The binder covers a mostly helical surface of an acyl carrier protein from Streptomyces, where hydrophobic side chains lie between a group of arginines and an acidic loop. The binder is a nanobody, numbered sequentially along its chain rather than by an antibody scheme. Every structure and binding outcome here comes from computational prediction, not measurement.

The target's sequence: MATTRRETLEDLIHWRRDLPELRAALRRHTGPATVTFTRSHAAAALERTIAGLAIPSQLAAWTQAVHFEEDVDINDNDLDLLTQFLLELSTPELFTPVTLATCQHWLVRLRSTLDG

The starting nanobody: DVQLQESGGGSVQAGGSLTLSCTASGLESSRYSMGWYRQAPGKERELIATIFNKGYTAYKDSVQGRFIITRDNTGDNTKSTVTLQMNRLKPEDTAVYYCNTWDFYEDRDTWGQGTRVTVSS

The predicted pose of the binder on its target:
């Protein structure tokens, strides 16, 4: 049977499908549901890209989808850190290009102790 | 269809201020960003400020601290007004400024007609 909205949002934050499939599923599965984006989700996406399982442009597009989805909340303990992560990687035109070096820099930041 | 009405713009001396305004109408209940691009003569159009559907803002380094984007969502869900307050203007800010909306689901941009800003030294 059809995937629920919550299941679709989980697929999004875990990056289980490519962006065209996620867009289509998000349009199709509406209704009240909320998922929480965490440091682990961000780190996993960076690791996937560093490992060569995705290219930087795919990471940027995925980050854009996470950033624009209103039903994805950001975990309270890491609000500032993850908000900056989403802003920088979703709009590289305003920051720096998304590269392997950018990914490694962010991974170090996500793995260090809470920034404050 | 989304329609954009821009206003503001004009000529000002360096150090001066201008405010640009853009009203988007015909918005559906969808995820979108609104923002400002500019295109200087002989240059590519560049994104300088954006405000996301969740209200977060981001700026290009060259305008950070001088330009402020804000959004007024008063009224119905089909309209949104975004302003760009431009302070401490410099001659290099001379450009045509375009309002933009981007719809995530449709992957489609809608553009304003452009508003000329001239900053003289």
């Amino acid at each position: 049977m059809a995937t629920t909205r919550r299941e679709t949002l989980e697929d999004l934050i875990h990056w289980r499908r490519d962006l065209p499939e996620l867009r289509a599923a998000l349009r199709r599965h509406t209704g009240p549901a909320t998922v929480t984006f965490t440091r682990s989700h961000a780190a996993a996406a960076l690791e996937r890209t560093i490992a060569g399982l995705a290219i930087p442009s795919q990471l940027a597009a995925w980050t854009q989808a996470v950033h624009f989805e209103e039903d994805v909340d950001i975990n309270d303990n890491d609000l500032d850190l993850l908000t900056q992560f989403l802003l920088e990687l979703s709009t590289p035109e305003l920051f720096t290009p998304v590269t392997l070096a950018t990914c490694q820099h962010w991974l170090v930041r996500l793995r260090s102790t809470l920034d404050g | 269809d989304v329609q954009l009405q821009e206003s503001g713009g004009g000529s000002v001396q360096a150090g001066g201020s201008l405010t640009l305004s853009c009203t988007a109408s015909g918005l559906e209940s969808s995820r979108y960003s609104m923002g400002w691009y500019r295109q200087a003569p002989g240059k590519e159009r560049e994104l300088i400020a954006t405000i996301f559907n969740k209200g977060y803002t981001a700026y290009k380094d060259s305008v950070q601290g001088r330009f402020i984007i804000t959004r007024d969502n008063t009224g119905d869900n089909t309209k949104s007004t975004v302003t760009l307050q431009m302070n401490r203007l410099k001659p290099e800010d001379t450009a045509v400024y375009y309002c933009n909306t981007w719809d995530f689901y449709e992957d489609r941009d809608t553009w304003g007609q452009g508003t000329r800003v001239t900053v003289s030294s």

At the outset, CDR2 lies against target His67, Phe68 and the loop that follows, while CDR3 reaches target Arg23 and Arg27. Each step mutates the parent, meaning the best design so far, and is judged against it. Mutated residues are always the binder's.

What consequence does p.Trp102Tyr have for predicted binding? Binding becomes stronger, and the variant becomes the parent. The smaller CDR3 ring still rests on target Phe68, while binder Arg31 gains a salt bridge to target Glu70. Tyrosine may fit more comfortably, though the contacts at position 102 do not explain the gain.

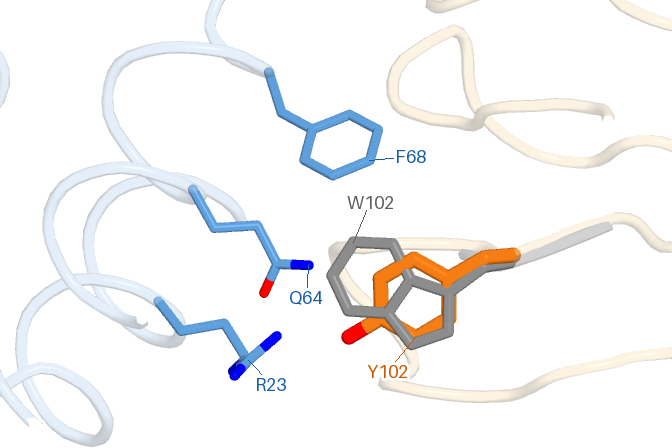
The p.Trp102Tyr site with target Arg23, Gln64 and Phe68, showing the old side chain in gray, the new one in orange and target residues in blue. These views use one predicted model apiece and draw its polar contacts as dashes; the description keeps to bonds found in a majority of the models.

Does p.Phe104Leu damage modelled binding? It doesn't; binding is about the same, and the parent stays. Leucine at this CDR3 position gives up packing on target Arg23 but keeps the backbone hydrogen bond to it, along with packing on Ala65 and Phe68. A sizeable aliphatic group apparently can stand in for the ring.

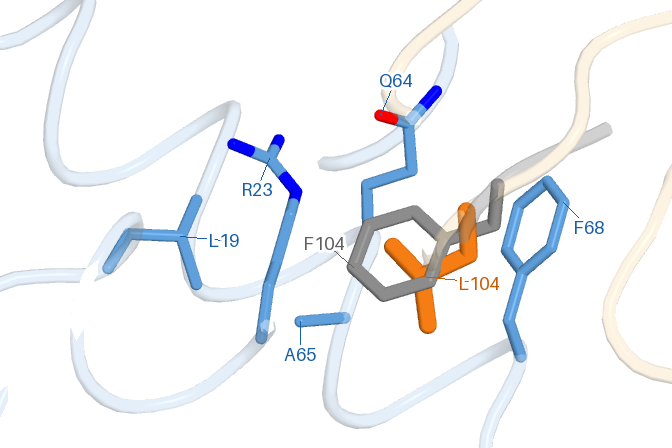
The p.Phe104Leu site with target Leu19, Arg23, Ala65 and Phe68.

Is the p.Phe52Trp + p.Tyr105Ile variant predicted to be a stronger binder than the parent, or a weaker one? A stronger binder, so both mutations carry forward. In CDR2, the larger ring keeps target His67, Phe68 and Leu87 and extends to Ser90. In CDR3, Ile105 loses tyrosine's contacts with target Leu26 and Glu69 but stays against Arg27, adding a backbone hydrogen bond to it. Either mutation could be responsible.

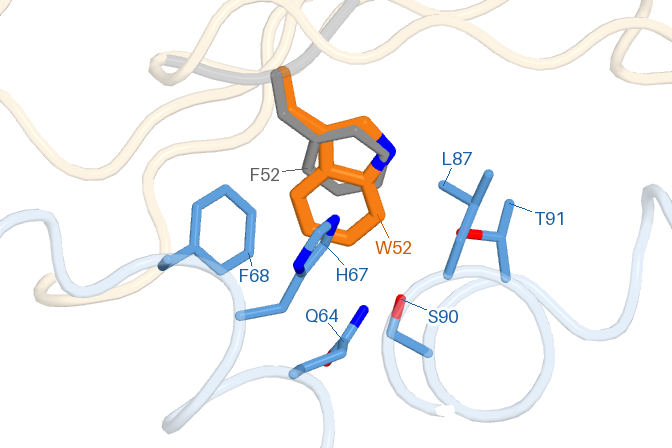
The p.Phe52Trp site with target His67, Phe68, Leu87 and Ser90.

Does p.Trp52Ala + p.Ala58Tyr leave predicted binding intact? No, it impairs binding severely, and the pair is dropped. The variant cannot be placed reliably on the target, so its contacts are unknown. Removing the tryptophan probably strips away central packing, while tyrosine may crowd the spot where binder Ala58 meets target Leu87 and Phe95.

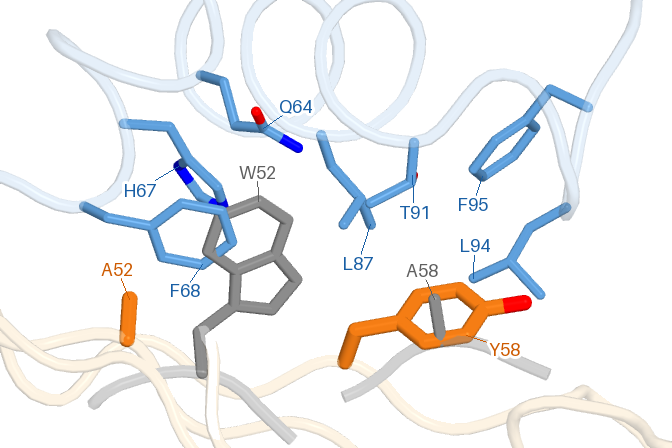
The p.Trp52Ala + p.Ala58Tyr sites with target His67, Phe68, Leu87 and Phe95.

Weaker or stronger in the model: the binder with p.Tyr32Lys? Much weaker, so the tyrosine stays. This CDR1 residue only grazes target Phe68, and lysine finds no lasting partner. Neighbouring binder Arg31, however, loses its packing on Phe68 and its salt bridge to target Glu69. The tyrosine may support the loop's shape, since its own contact seems too slight to explain the loss.

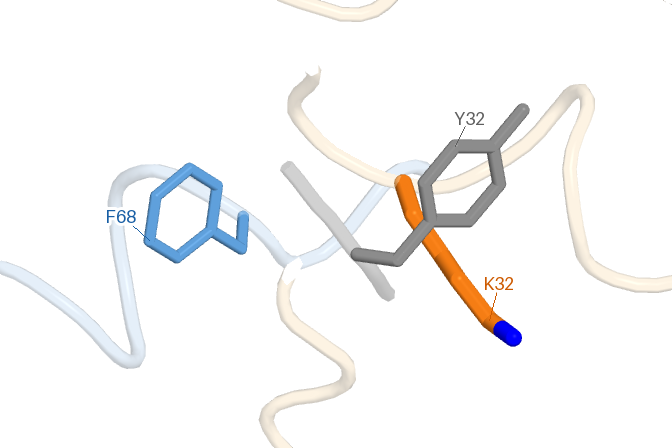
The p.Tyr32Lys site with target Phe68.

How does p.Ala58Trp + p.Asp107Gln affect predicted binding? Binding becomes far weaker, with no dependable model of the complex, and neither mutation is kept. Glutamine lacks the charge behind CDR3's salt bridge to target Arg23, and tryptophan brings bulk to alanine's place against target Leu87 and Phe95. Both large residues tried at 58 accompany a steep loss, suggesting limited room, but neither is tested alone.

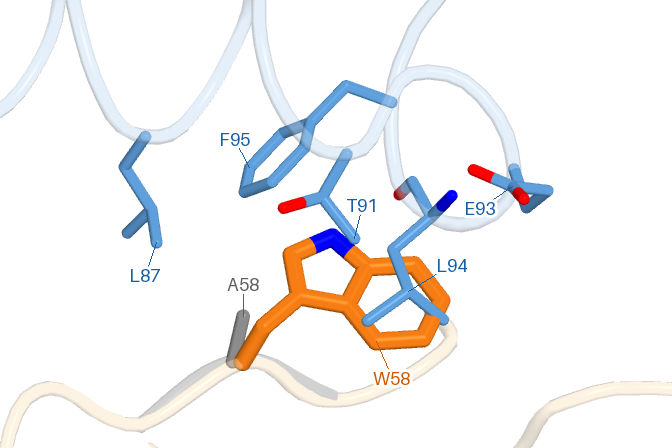
The p.Ala58Trp site, overlaid on the parent's pose, with target Leu87, Leu94 and Phe95.

Is p.Tyr56Ser + p.Phe104Gly expected to harm binding? It is; binding suffers greatly, and the parent stands. Ser56 in CDR2 trades packing on target His67 and Thr83 for a hydrogen bond to His67 and contact with Leu87. Gly104 keeps the backbone bond to target Arg23 but loses all of phenylalanine's packing on Leu19, Arg23, Gln64, Ala65 and Phe68. That lost packing is a plausible cause, though two rings disappear together.

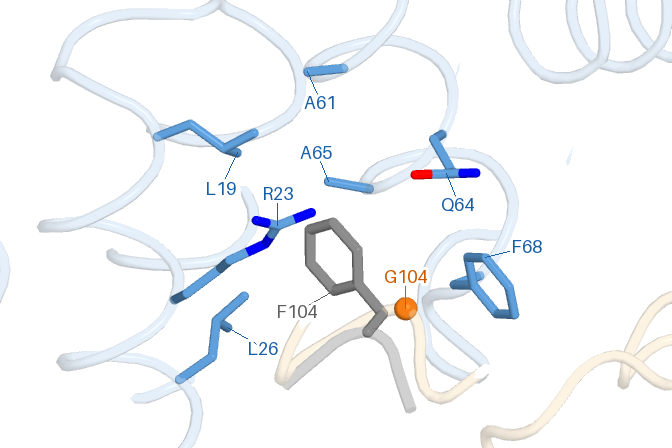
The p.Phe104Gly site with target Leu19, Arg23, Gln64, Ala65 and Phe68.

Which better describes p.Asp107Thr in the prediction, a stronger binder or a weaker one? Neither; it binds about equivalently and is not adopted. Threonine still touches target Arg23, but the salt bridge goes, as does binder Tyr102's hydrogen bond to that arginine. Both seem dispensable, perhaps because water competes for such polar partners. This also points to position 58 as the likelier problem in p.Ala58Trp + p.Asp107Gln.

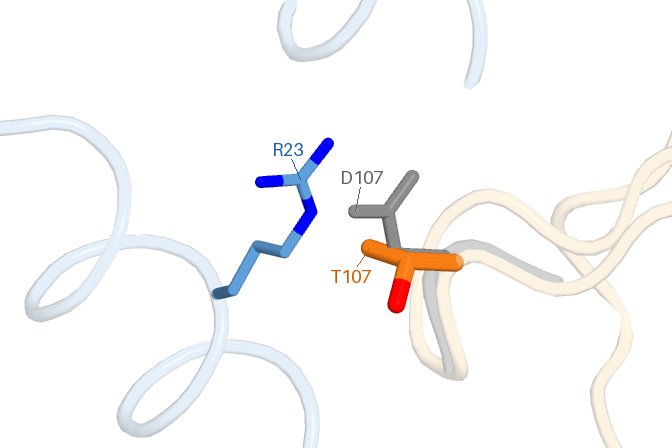
The p.Asp107Thr site with target Arg23.

Does p.Tyr102Lys preserve computed binding? Yes, it is essentially untouched, and the parent keeps its tyrosine. Lysine loses the hydrogen bond to target Arg23 and only brushes Phe68. Meanwhile binder Asn53 and Lys54 gain hydrogen bonds to target Glu70 and the Val72 backbone, respectively, which may compensate. A ring does not appear essential at 102.

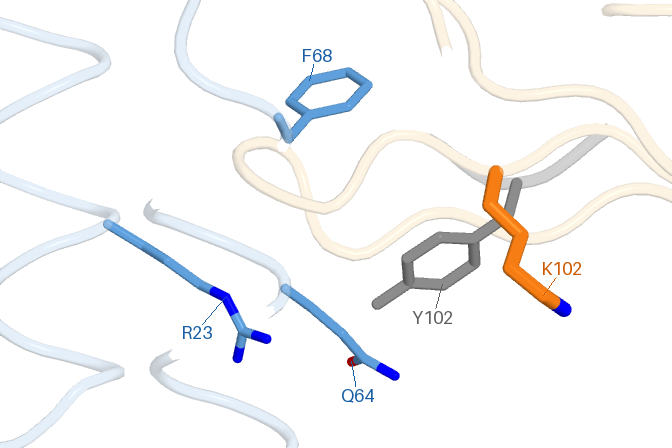
The p.Tyr102Lys site with target Arg23, Gln64 and Phe68.

With p.Ser33Gly + p.Phe104Ala, is predicted binding weaker or stronger? Far weaker, and both mutations are discarded. In CDR1, glycine retains little of serine's contact with target Phe68. Ala104 keeps Phe68 and the backbone bond to Arg23, but a methyl group no longer spans target Leu19, Gln64 and Ala65. This fits a need for bulk at 104, although Gly33 may contribute to the loss.

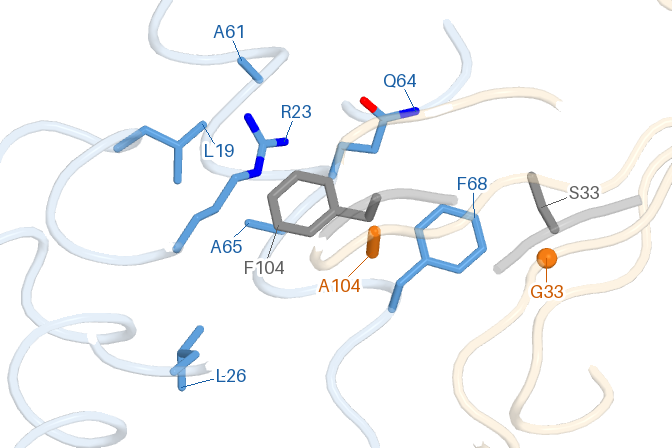
The p.Ser33Gly + p.Phe104Ala sites with target Leu19, Arg23, Ala65 and Phe68.

What does p.Trp52Phe + p.Phe104Pro do to modelled binding? Binding becomes much weaker, so the parent is retained. Returning to phenylalanine at 52 gives up target Ser90. Pro104 touches only target Phe68 and, lacking an amide hydrogen, loses the backbone bond to Arg23. Since earlier parents also carry Phe52, proline is the likelier cause, though this step does not isolate it.

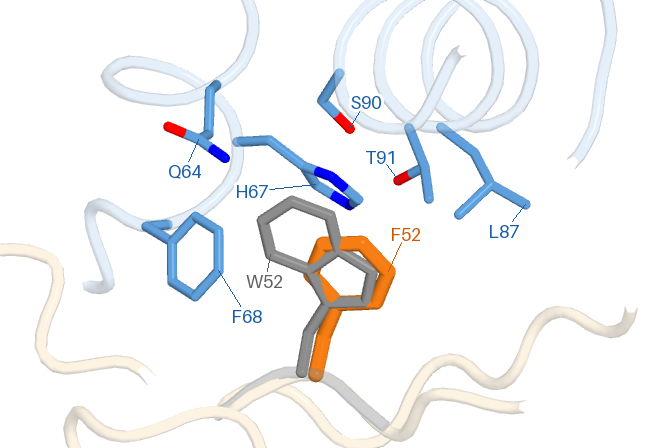
The p.Trp52Phe site with target His67, Phe68, Leu87 and Ser90.

Does p.Lys54Met damage binding in the prediction? It does; binding suffers, and lysine stays. This CDR2 lysine donates hydrogen bonds to the backbone of target His67 and Glu69, where a helix gives way to the acidic loop. Methionine has similar reach but no amino group, and keeps only the packing on Glu70. Binder Asn53 also loses its bond to the Phe68 backbone. The charged tip probably secures this part of the interface.

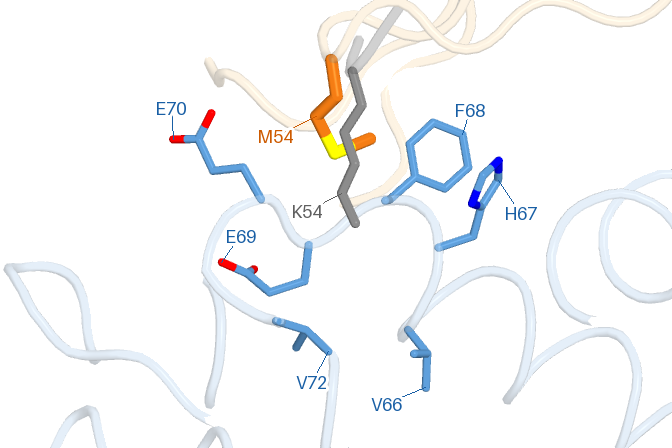
The p.Lys54Met site with target His67, Phe68, Glu69 and Glu70.

Is p.Phe104Tyr expected to make a stronger binder or a weaker one? A weaker one, which is set aside. Tyrosine keeps most of phenylalanine's contacts but loses target Leu19, and binder Asn53 again loses its bond to the Phe68 backbone. The added hydroxyl finds no hydrogen-bond partner on the target, suggesting that this site prefers a wholly nonpolar side chain.

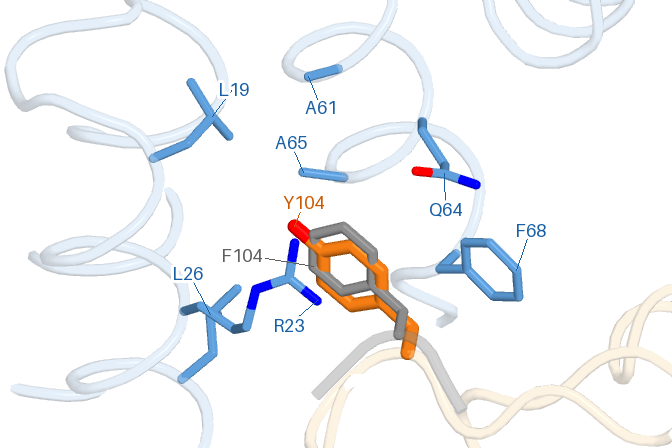
The p.Phe104Tyr site with target Leu19, Arg23, Ala65 and Phe68.

Does p.Ile105Ser + p.Glu106Trp leave modelled binding intact? Yes, it is about the same, and the parent is unchanged. Serine maintains both the packing and the backbone bond with target Arg27, while Trp106 replaces a salt bridge to that arginine with packing. This stretch of CDR3 seems tolerant, perhaps because arginine can partner a ring as well as an acid.

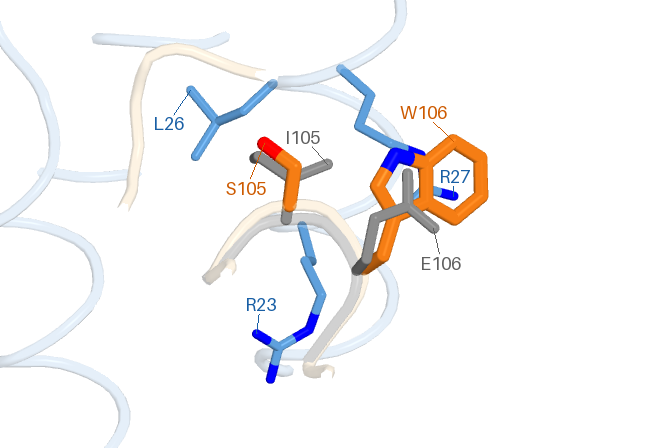
The p.Ile105Ser + p.Glu106Trp sites with target Arg23, Leu26 and Arg27.

Weaker or stronger, as predicted: the binder with p.Tyr102Trp + p.Phe104Thr? Far weaker, and the pair is rejected. No trustworthy arrangement emerges, so new contacts cannot be read. Position 102 reverts to a residue that the opening step shows to be less favorable, and short, polar threonine probably cannot replace phenylalanine between target Leu19 and Phe68. Both may contribute.

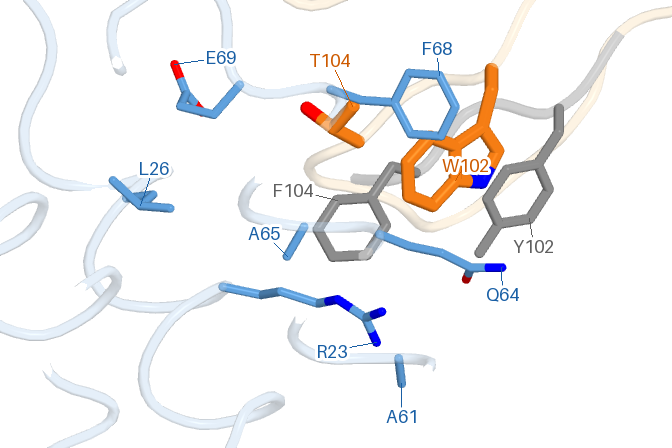
The p.Tyr102Trp + p.Phe104Thr sites with target Arg23, Gln64, Ala65 and Phe68.

What consequence does p.Arg31Tyr + p.Tyr56His have for computed binding? Binding becomes stronger, and both mutations are kept. In CDR1, arginine forms a salt bridge with target Glu69 but sits near the like charge of target Arg5. Tyrosine removes that likely repulsion, hydrogen bonds to Glu69, keeps Phe68 and adds packing on Leu26. His56 preserves packing on target His67 and Thr83 while adding a hydrogen bond to His67. The credit cannot be divided between them.

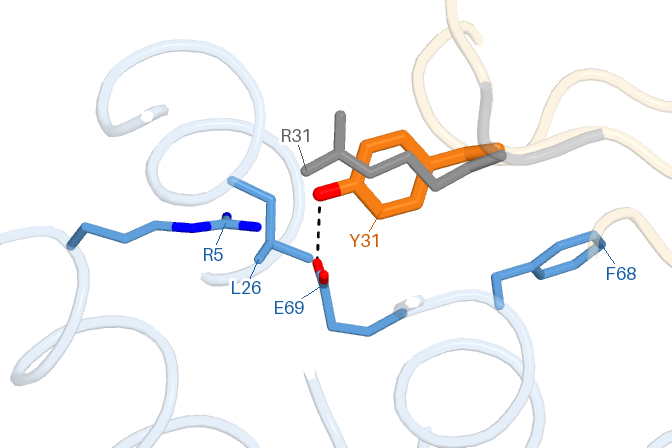
The p.Arg31Tyr site with target Arg5, Leu26, Phe68 and Glu69.

Which design is best overall? The one carrying p.Arg31Tyr + p.Phe52Trp + p.Tyr56His + p.Trp102Tyr + p.Tyr105Ile. It is predicted to bind far better than the starting nanobody, with a confidently modelled interface.

Its sequence: DVQLQESGGGSVQAGGSLTLSCTASGLESSYYSMGWYRQAPGKERELIATIWNKGHTAYKDSVQGRFIITRDNTGDNTKSTVTLQMNRLKPEDTAVYYCNTYDFIEDRDTWGQGTRVTVSS

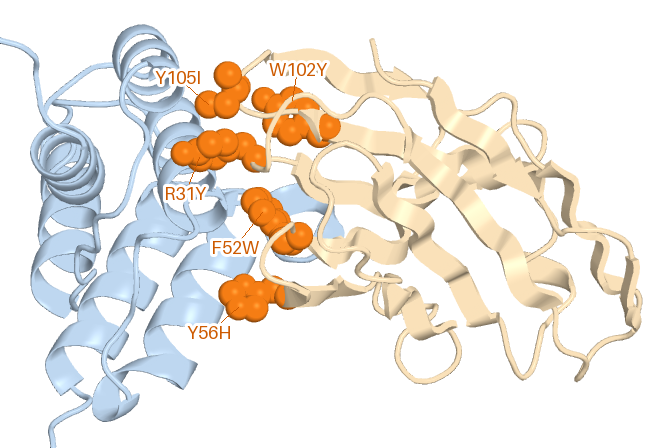
The whole final complex, with the target in pale blue, the binder in pale orange and side chains that differ from the start as orange spheres.

What does this target want from a binder? The predictions favor close packing around target Phe68, with hydrogen bonds to the adjoining backbone. Binder position 104 does best with a large nonpolar side chain, phenylalanine or leucine, and position 54 with lysine's charged, hydrogen-bonding tip. Tyr32 is worth keeping despite its slight contact. Trp52, Tyr31 and His56 supply favorable-looking ring contacts, though each arrives with a partner mutation. Tyrosine is preferred to tryptophan at 102, where lysine is also tolerated, and positions 105 to 107 accept varied side chains even at the cost of a salt bridge.

The predictions argue against methionine at 54, lysine at 32 and tyrosine at 104. On the less direct evidence of paired mutations, they also discourage small residues or proline at 104, alanine at 52 and bulky rings at 58.